The target was the histidine phosphotransferase of Qingshengfaniella alkalisoli.

Target sequence: MTNPDLTALLGSRICHDLISPIGAIGNGLELMQMSNTVDGPEAALITESLNNASARIRFYRLAFGSASEGQTLSIHEIKDIFGKLNANEKVKTRVSLTTPLARHNAKLVGLMYLCAETALPYGGTIELTQDASCWSVTATGARLTTNQRAWNALRGDTLPDVTPAQIQFVLLPEAVRQFNRKLSLEISDSVLQLSVT

Starting minibinder sequence: DDDDDDDDDDERERIRERIRRIRRLKYELRRAGEPLHEMFRIAEEMFKAEDPEDWKESGKKFWEILDKLLPIIEKIKELLEELMRGRR

Folding the sequences together gives this model.
């Protein structure tokens, strides 16, 4: 049974993340109609915002939704989702996965991605890799931010007063336990790696 | 002489069709507004709820509404692509 506070926090997270790209689409359409043109920079911005919104919705289903046994995601689907999440942001995503991803592993990778993203408030790169039965999310940046209580929750500590922005730090350990997996965390000055086996 | 008039009529029809397509895009975006507002309302209700069964039902409803939003966004993408191709 899902913790009721976590469900509400999840809803708040998703709603707030979608306001910006949907608003940008609306503003772009108004400008396009006023100018009666379809080839200006407005069209490119609308296209990018549409791709971002679509990718965010698919990502939320992936990371936060239920994981049914027997489902897989193709590498194309994974690259499509992760490639469009942060198209205009400081964080660049590289998908180095070469085989289809089982639904459970996709959820774990998605949750690890959300945790790793918080370590890069000043930008950087997140790479998704697999080596045998070990799936890794690696964040690289000039200035990592990993000194918060939330990161200790991945090592077993309790995280009181969880915010919508921190929901992944509760959900990831729960999914790791649910799927009978092991989570490892490696942190250095400029590289952070989350891995599940 | 008549070639000039034919060109003007063709350009006017292209402009009119472009306007119709932009209106369809705006209609589809307005269709996204209702489910988005409902998602915000449900999220607030879940935050205030004390009964576990209310939380479960609201959560299922939230996911169902989010699923409705995706096809609307994909339709807007399709219409925008058609509009950009139709400028020929």
């Amino acid at each position: 049974m899902t913790n009721p506070d976590l469900t509400a926090l999840l809803g708040s997270r998703i709603c707030h993340d979608l306001i910006s790209p949907i608003g940008a689409i609306g503003n772009g359409l108004e400008l396009m109609q006023m100018s009666n043109t379809v080839d200006g920079p407005e069209a490119a911005l609308i296209t990018e915002s549409l791709n971002n919104a679509s990718a965010r919705i698919r990502f939320y289903r992936l990371a936060f939704g239920s994981a049914s046994e027997g489902q897989t995601l193709s590498i194309h689907e994974i690259k499509d989702i992760f490639g469009k999440l942060n198209a205009n942001e400081k964080v660049k995503t590289r998908v180095s996965l070469t085989t289809p991803l089982a639904r459970h592993n996709a959820k774990l990778v998605g949750l690890m991605y959300l945790c790793a993203e918080t370590a890069l408030p000043y930008g950087g790169t997140i790479e998704l890799t697999q080596d045998a039965s070990c799936w890794s999310v690696t964040a690289t940046g000039a200035r990592l931010t990993t000194n918060q209580r939330a990161w200790n929750a991945l090592r077993g500590d309790t995280l009181p007063d969880v915010t919508p922005a921190q929901i992944q730090f509760v959900l990831l350990p729960e999914a790791v336990r649910q799927f009978n997996r092991k989570l490892s965390l490696e942190i250095s000055d400029s590289v952070l790696q989350l891995s599940v086996t | 002489d008549d070639d000039d008039d034919d060109d003007d009529d063709d350009e006017r029809e292209r402009i009119r069709e472009r306007i119709r397509r932009i209106r369809r895009l705006k209609y589809e975006l307005r269709r996204a507004g209702e489910p988005l507002h409902e998602m915000f309302r449900i999220a607030e209700e879940m935050f205030k709820a004390e009964d576990p069964e209310d939380w479960k039902e609201s959560g299922k409803k939230f996911w169902e509404i989010l699923d409705k939003l995706l096809p609307i966004i994909e339709k807007i993408k399709e219409l925008l692509e058609e509009l950009m191709r139709g400028r020929r």

All structures and effects on binding described here were computed predictions, presumably reasonable guesses but not measurements.

## Variant 1: L70V

L70V shortened a leucine on the binder's second helix that lay against target S54, I57 and R58. As far as predicted binding went, the mutation was detrimental, so the starting design remained the parent, the best design so far. The variant could not be placed reliably on the target. Valine branches close to the backbone and probably could not reproduce leucine's fit.

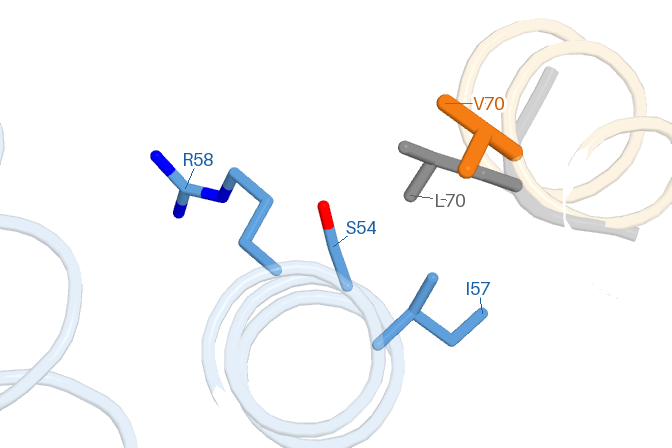
L70V is shown with the old side chain in gray, the new one in orange, and target S54, I57 and R58 in blue. Here and below, any dashes link polar atoms that lie close in one sampled model; the text counts only contacts that most of the models share.

## Variant 2: L80V

Farther along that helix, L80V replaced a leucine resting on target I46 and T47. Judged against the parent, the effect was a reduction in predicted binding. No dependable binding pose emerged, perhaps because valine fell short of this patch.

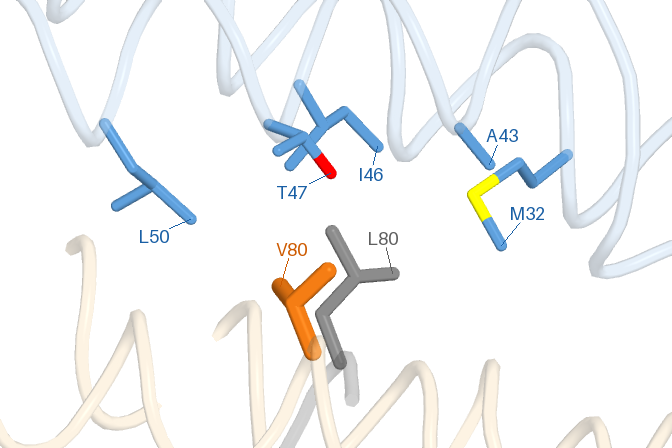
L80V is shown with target M32, A43, I46, T47 and L50.

## Variant 3: M39V, F62L and K77F

This variant combined M39V, in the first helix, with F62L and K77F, in the second. Binder M39 had touched target C15, F62 had covered target G11, I14 and C15, and K77 had met target L50 and hydrogen-bonded to N51, near the like charge of target K84. The computed verdict was strongly detrimental. The complex was too uncertain to read new contacts from. Thinner packing around target C15 or loss of the hydrogen bond could have contributed, but this variant could not separate them.

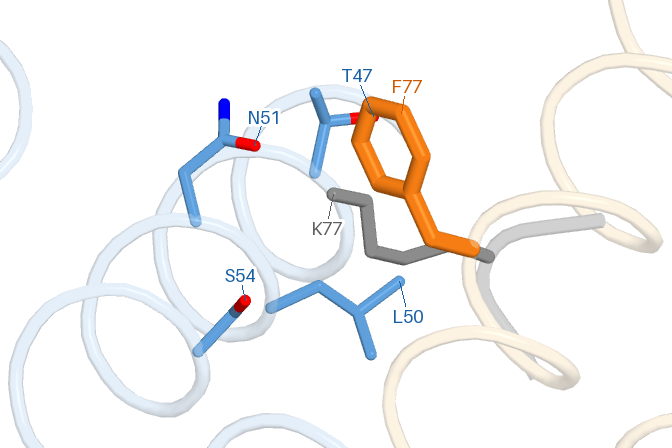
K77F is shown with target T47, L50, N51 and S54.

## Variant 4: L83V

L83V trimmed a leucine near the end of the second helix that touched target V38. The call on predicted binding was neutral, and the parent was kept. Valine still reached target V38, suggesting that this loop contact tolerated a smaller nonpolar side chain.

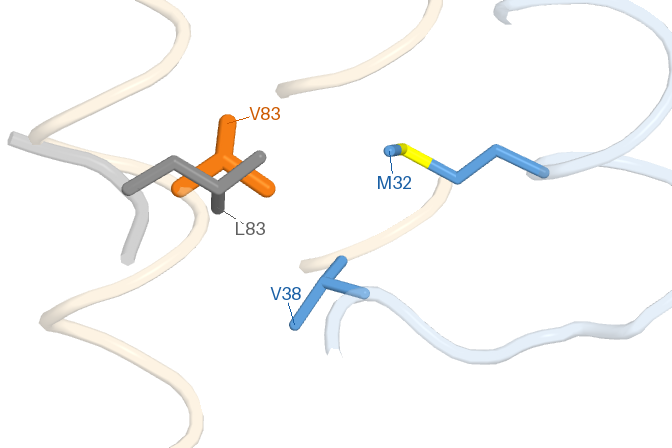
L83V is shown with target M32 and V38.

## Variant 5: L70Y

L70Y put an aromatic ring in place of the leucine facing target S54, I57 and R58. For binding the target, it was predicted to be detrimental, and no trustworthy pose was found. With both valine and tyrosine disfavored, the site seemed to prefer leucine's particular size and shape.

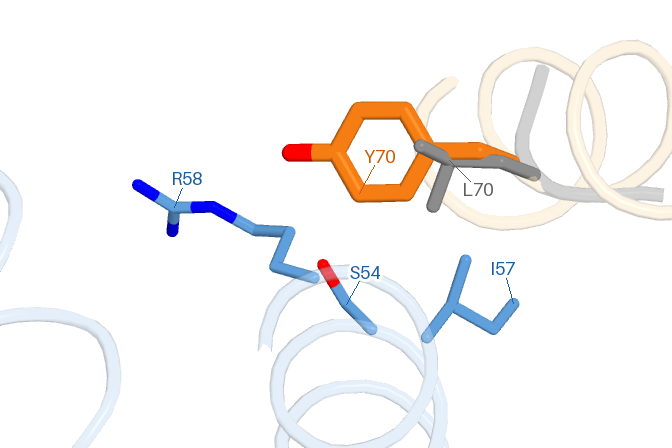
L70Y is shown with target S54, I57 and R58.

## Variant 6: L36R

L36R introduced a charge in the first helix, where leucine had contacted target I22. Relative to the parent, the modelled effect on binding was neutral, and the mutation was not kept. Arginine lay against target G26 in a shifted pose. Binder M39 picked up target I22, while binder I22 traded target M32 and Q33 for V38. Such gains and losses may have roughly cancelled.

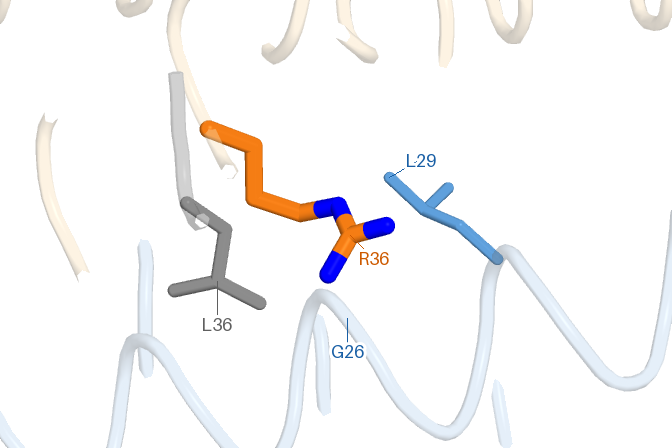
L36R is shown with target G26 and L29, with the old binder laid onto the new pose.

## Variant 7: A43V

A43V enlarged a first-helix alanine that sat against target G11. The verdict on predicted binding was strongly beneficial, and this variant became the parent. Valine touched both target G11 and S12. Glycine leaves a hollow on a helix surface, and the added methyl groups plausibly filled it better. Elsewhere, binder I73 gained target A53, while binder K26 and L36 lost packing against target Q33 and I22, respectively.

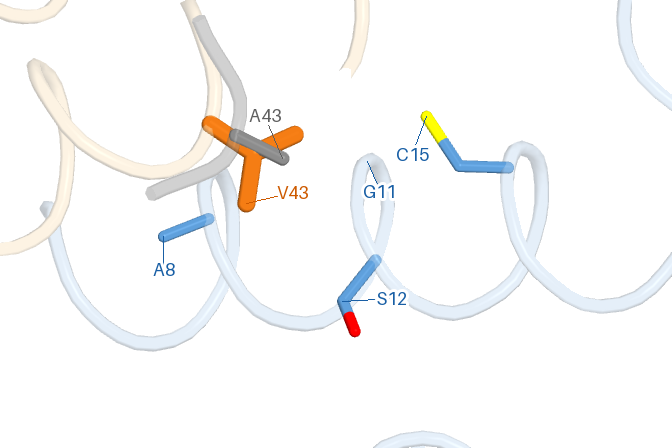
A43V is shown with target A8, G11, S12 and C15.

## Variant 8: L29S

L29S placed a small polar residue in the binder's first helix, where leucine had pressed against target I25 and L29. The computed call was favorable, and the mutation joined A43V in the parent. Serine only grazed target I25, G26 and L29, while binder K26 moved its packing from target L29 to Q33. Direct contacts did not explain the gain, though removing bulk may have let the helices settle together.

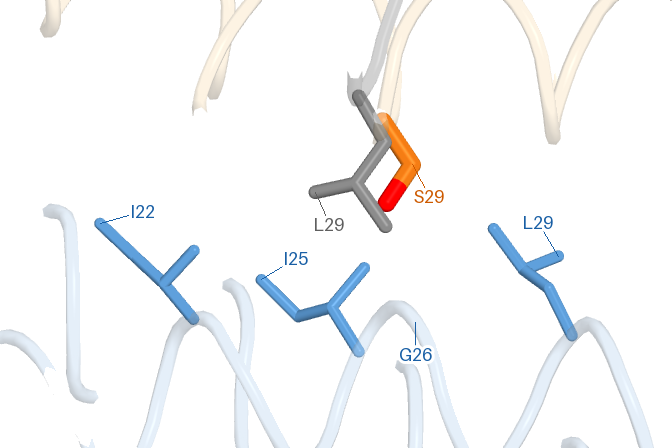
Binder L29S is shown with target I22, I25, G26 and L29.

## Variant 9: W63N

W63N replaced a second-helix tryptophan that spanned target L10, I14, Y60, R61, F64 and G65. As far as expected binding went, it was highly detrimental. The binder no longer had a well-defined placement. Small, polar asparagine presumably could not cover this broad, largely nonpolar patch as the indole ring had.

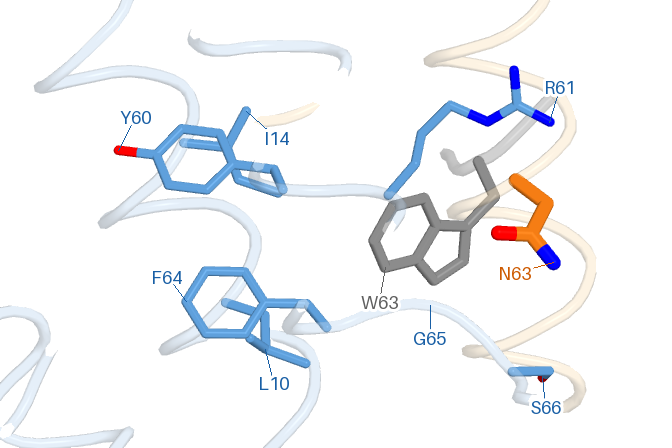
W63N is shown with target L10, I14, Y60, R61, F64 and G65.

## Variant 10: F62L

F62L, now made alone, removed the ring lying over target G11, I14 and C15. Against the parent, its effect was a large reduction in predicted binding. Leucine only brushed target T7 and G11. Binder W63 also lost target I14, and binder I22 lost target M32. The ring probably both filled space and supported its neighbor's packing, so its loss may also have hurt variant 3.

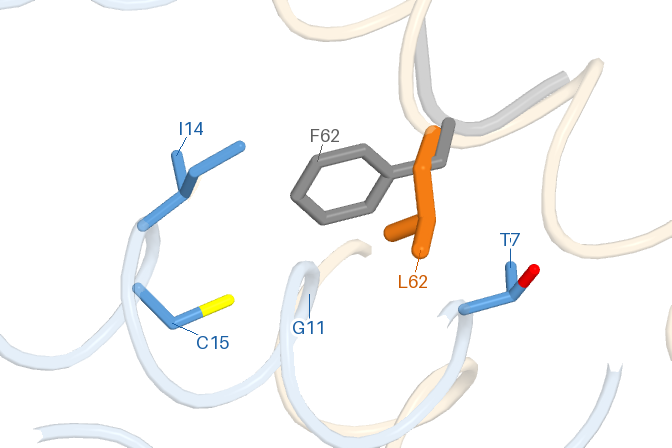
F62L is shown with target T7, G11, I14 and C15.

## Variant 11: I22V

I22V took one carbon from an isoleucine on the binder's first helix that leaned on target M32 and Q33. The modelled verdict was detrimental. Valine made only glancing contact with the same residues, suggesting that isoleucine's extra reach mattered.

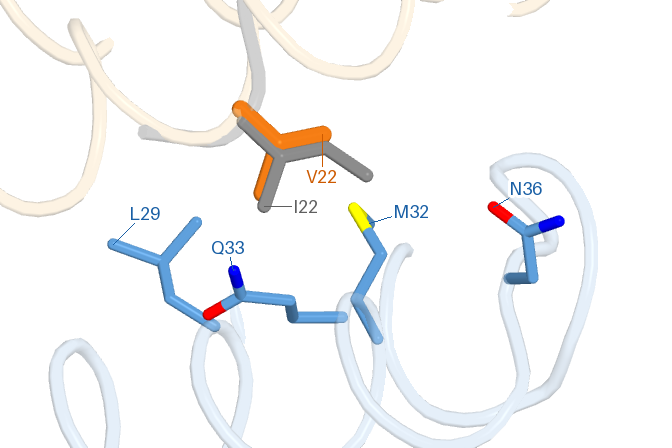
Binder I22V is shown with target L29, M32, Q33 and N36.

## Variant 12: S29A

S29A removed the hydroxyl from the binder serine that skimmed target I25, G26 and L29. Its predicted effect on binding was called neutral, and serine stayed. Alanine lightly touched target I25 and L29. The earlier gain at this position therefore probably came from smaller size rather than polarity.

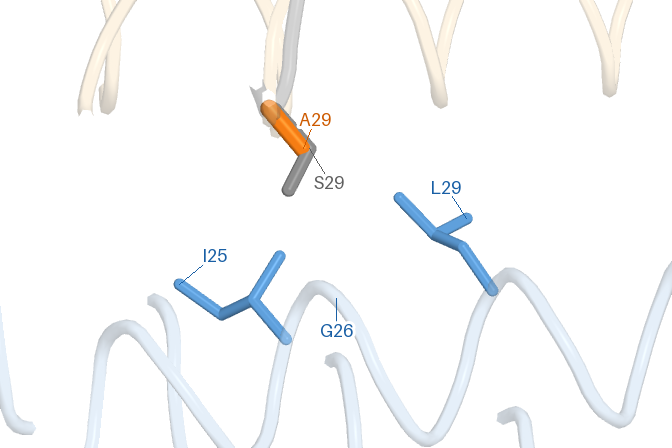
S29A is shown with target I25, G26 and L29.

## Variant 13: G33K, L80N and R87A

G33K in the first helix, L80N in the second and R87A in the tail were made together. In the parent, L80 contacted target I46 and T47, while G33 and R87 had no consistent partner on the target. For predicted binding, the combination was strongly detrimental.

Binder N80 touched target I46 and L50 and hydrogen-bonded to T47, binder A87 met target V38, and K33 found no lasting contact. Binder L70 gained target R58, but binder R18 lost its hydrogen bond to the backbone of target N36, and binder I22 and K26 lost packing against target Q33. Burying an amide among nonpolar residues may have cost more than its hydrogen bond repaid, although no mutation was isolated.

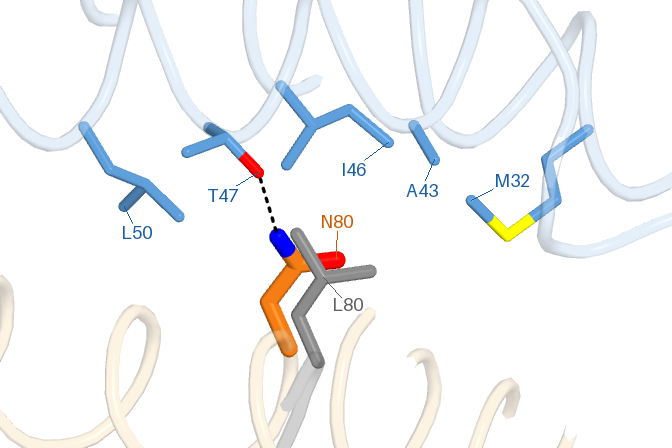
L80N is shown with target M32, A43, I46, T47 and L50.

## Variant 14: I73E

I73E put an acidic residue in the second helix, where isoleucine nestled against target L50 and S54. Compared with the parent, the effect was a steep reduction in expected binding. No reliable complex was obtained. The likely cause was the cost of stripping water from a carboxylate in a mostly nonpolar site.

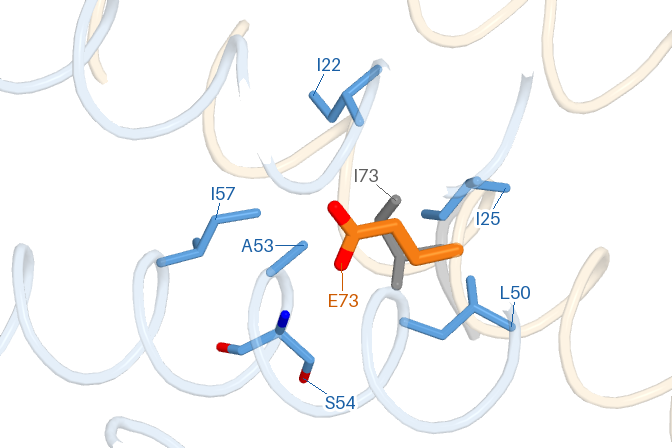
I73E is shown with target I22, I25, L50, A53, S54 and I57.

## Variant 15: K26L, M46L and F47K

K26L, M46L and F47K all fell in the first helix. Binder K26 had formed a salt bridge with target E30 and a hydrogen bond with Q33. M46 had touched target T7 and A8, and F47 target A8 and L9. The verdict on predicted binding was beneficial, and all three were kept.

Binder L26 lay against target L29, E30 and Q33, L46 retained methionine's partners, and K47 scarcely reached target A8. Binder L70 also gained target R58. Exposed salt bridges often contribute little, so leucine's packing may have been a good trade, but the credit could not be assigned to any one mutation.

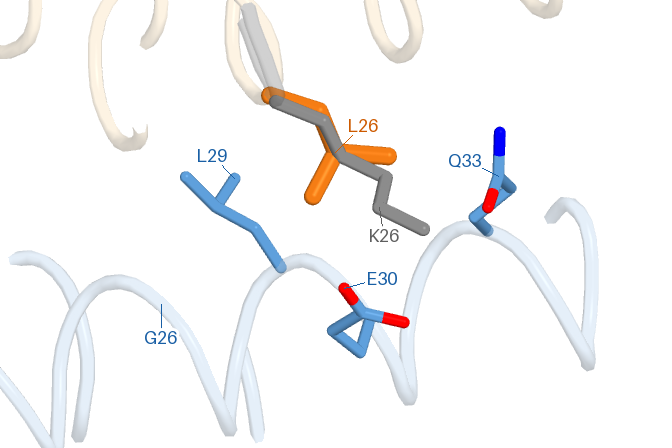
K26L is shown with target G26, L29, E30 and Q33.

## The final design and what the target favored

Variant 15 was the best overall. It carried K26L, L29S, A43V, M46L and F47K, had a confidently modelled interface, and was predicted to bind far better than the start.

Final sequence: DDDDDDDDDDERERIRERIRRIRRLLYESRRAGEPLHEMFRIVEELKKAEDPEDWKESGKKFWEILDKLLPIIEKIKELLEELMRGRR

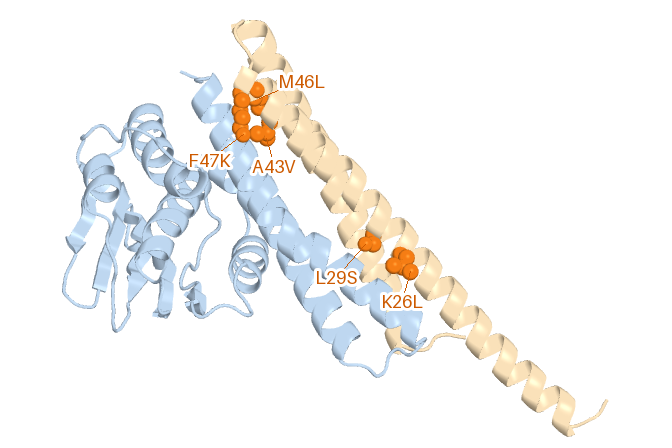
The final complex is shown with the target in pale blue, the binder in pale orange, and side chains that differ from the start as orange spheres.

The predictions favored a long, mostly nonpolar binder face with closely matched side-chain sizes. Aromatic F62 and W63 carried the packing around target I14, and V43 suited the surface at target G11 and S12. Binder L70, I73 and L80 continued the strip along target I46 to R58, while binder I22 reached target M32 and Q33. Position 29 did better with a small residue, either serine or alanine. L26, L46 and K47 were favored as a set, and positions 36 and 83 tolerated the substitutions tried. Polar links from binder R18, D67 and E74 to target N36, R61 and S54, respectively, were present but never tested directly.

The predictions argued against shortening binder positions 22, 70 or 80 to valine, placing tyrosine at 70, giving up the rings at 62 and 63, or introducing a negative charge at 73.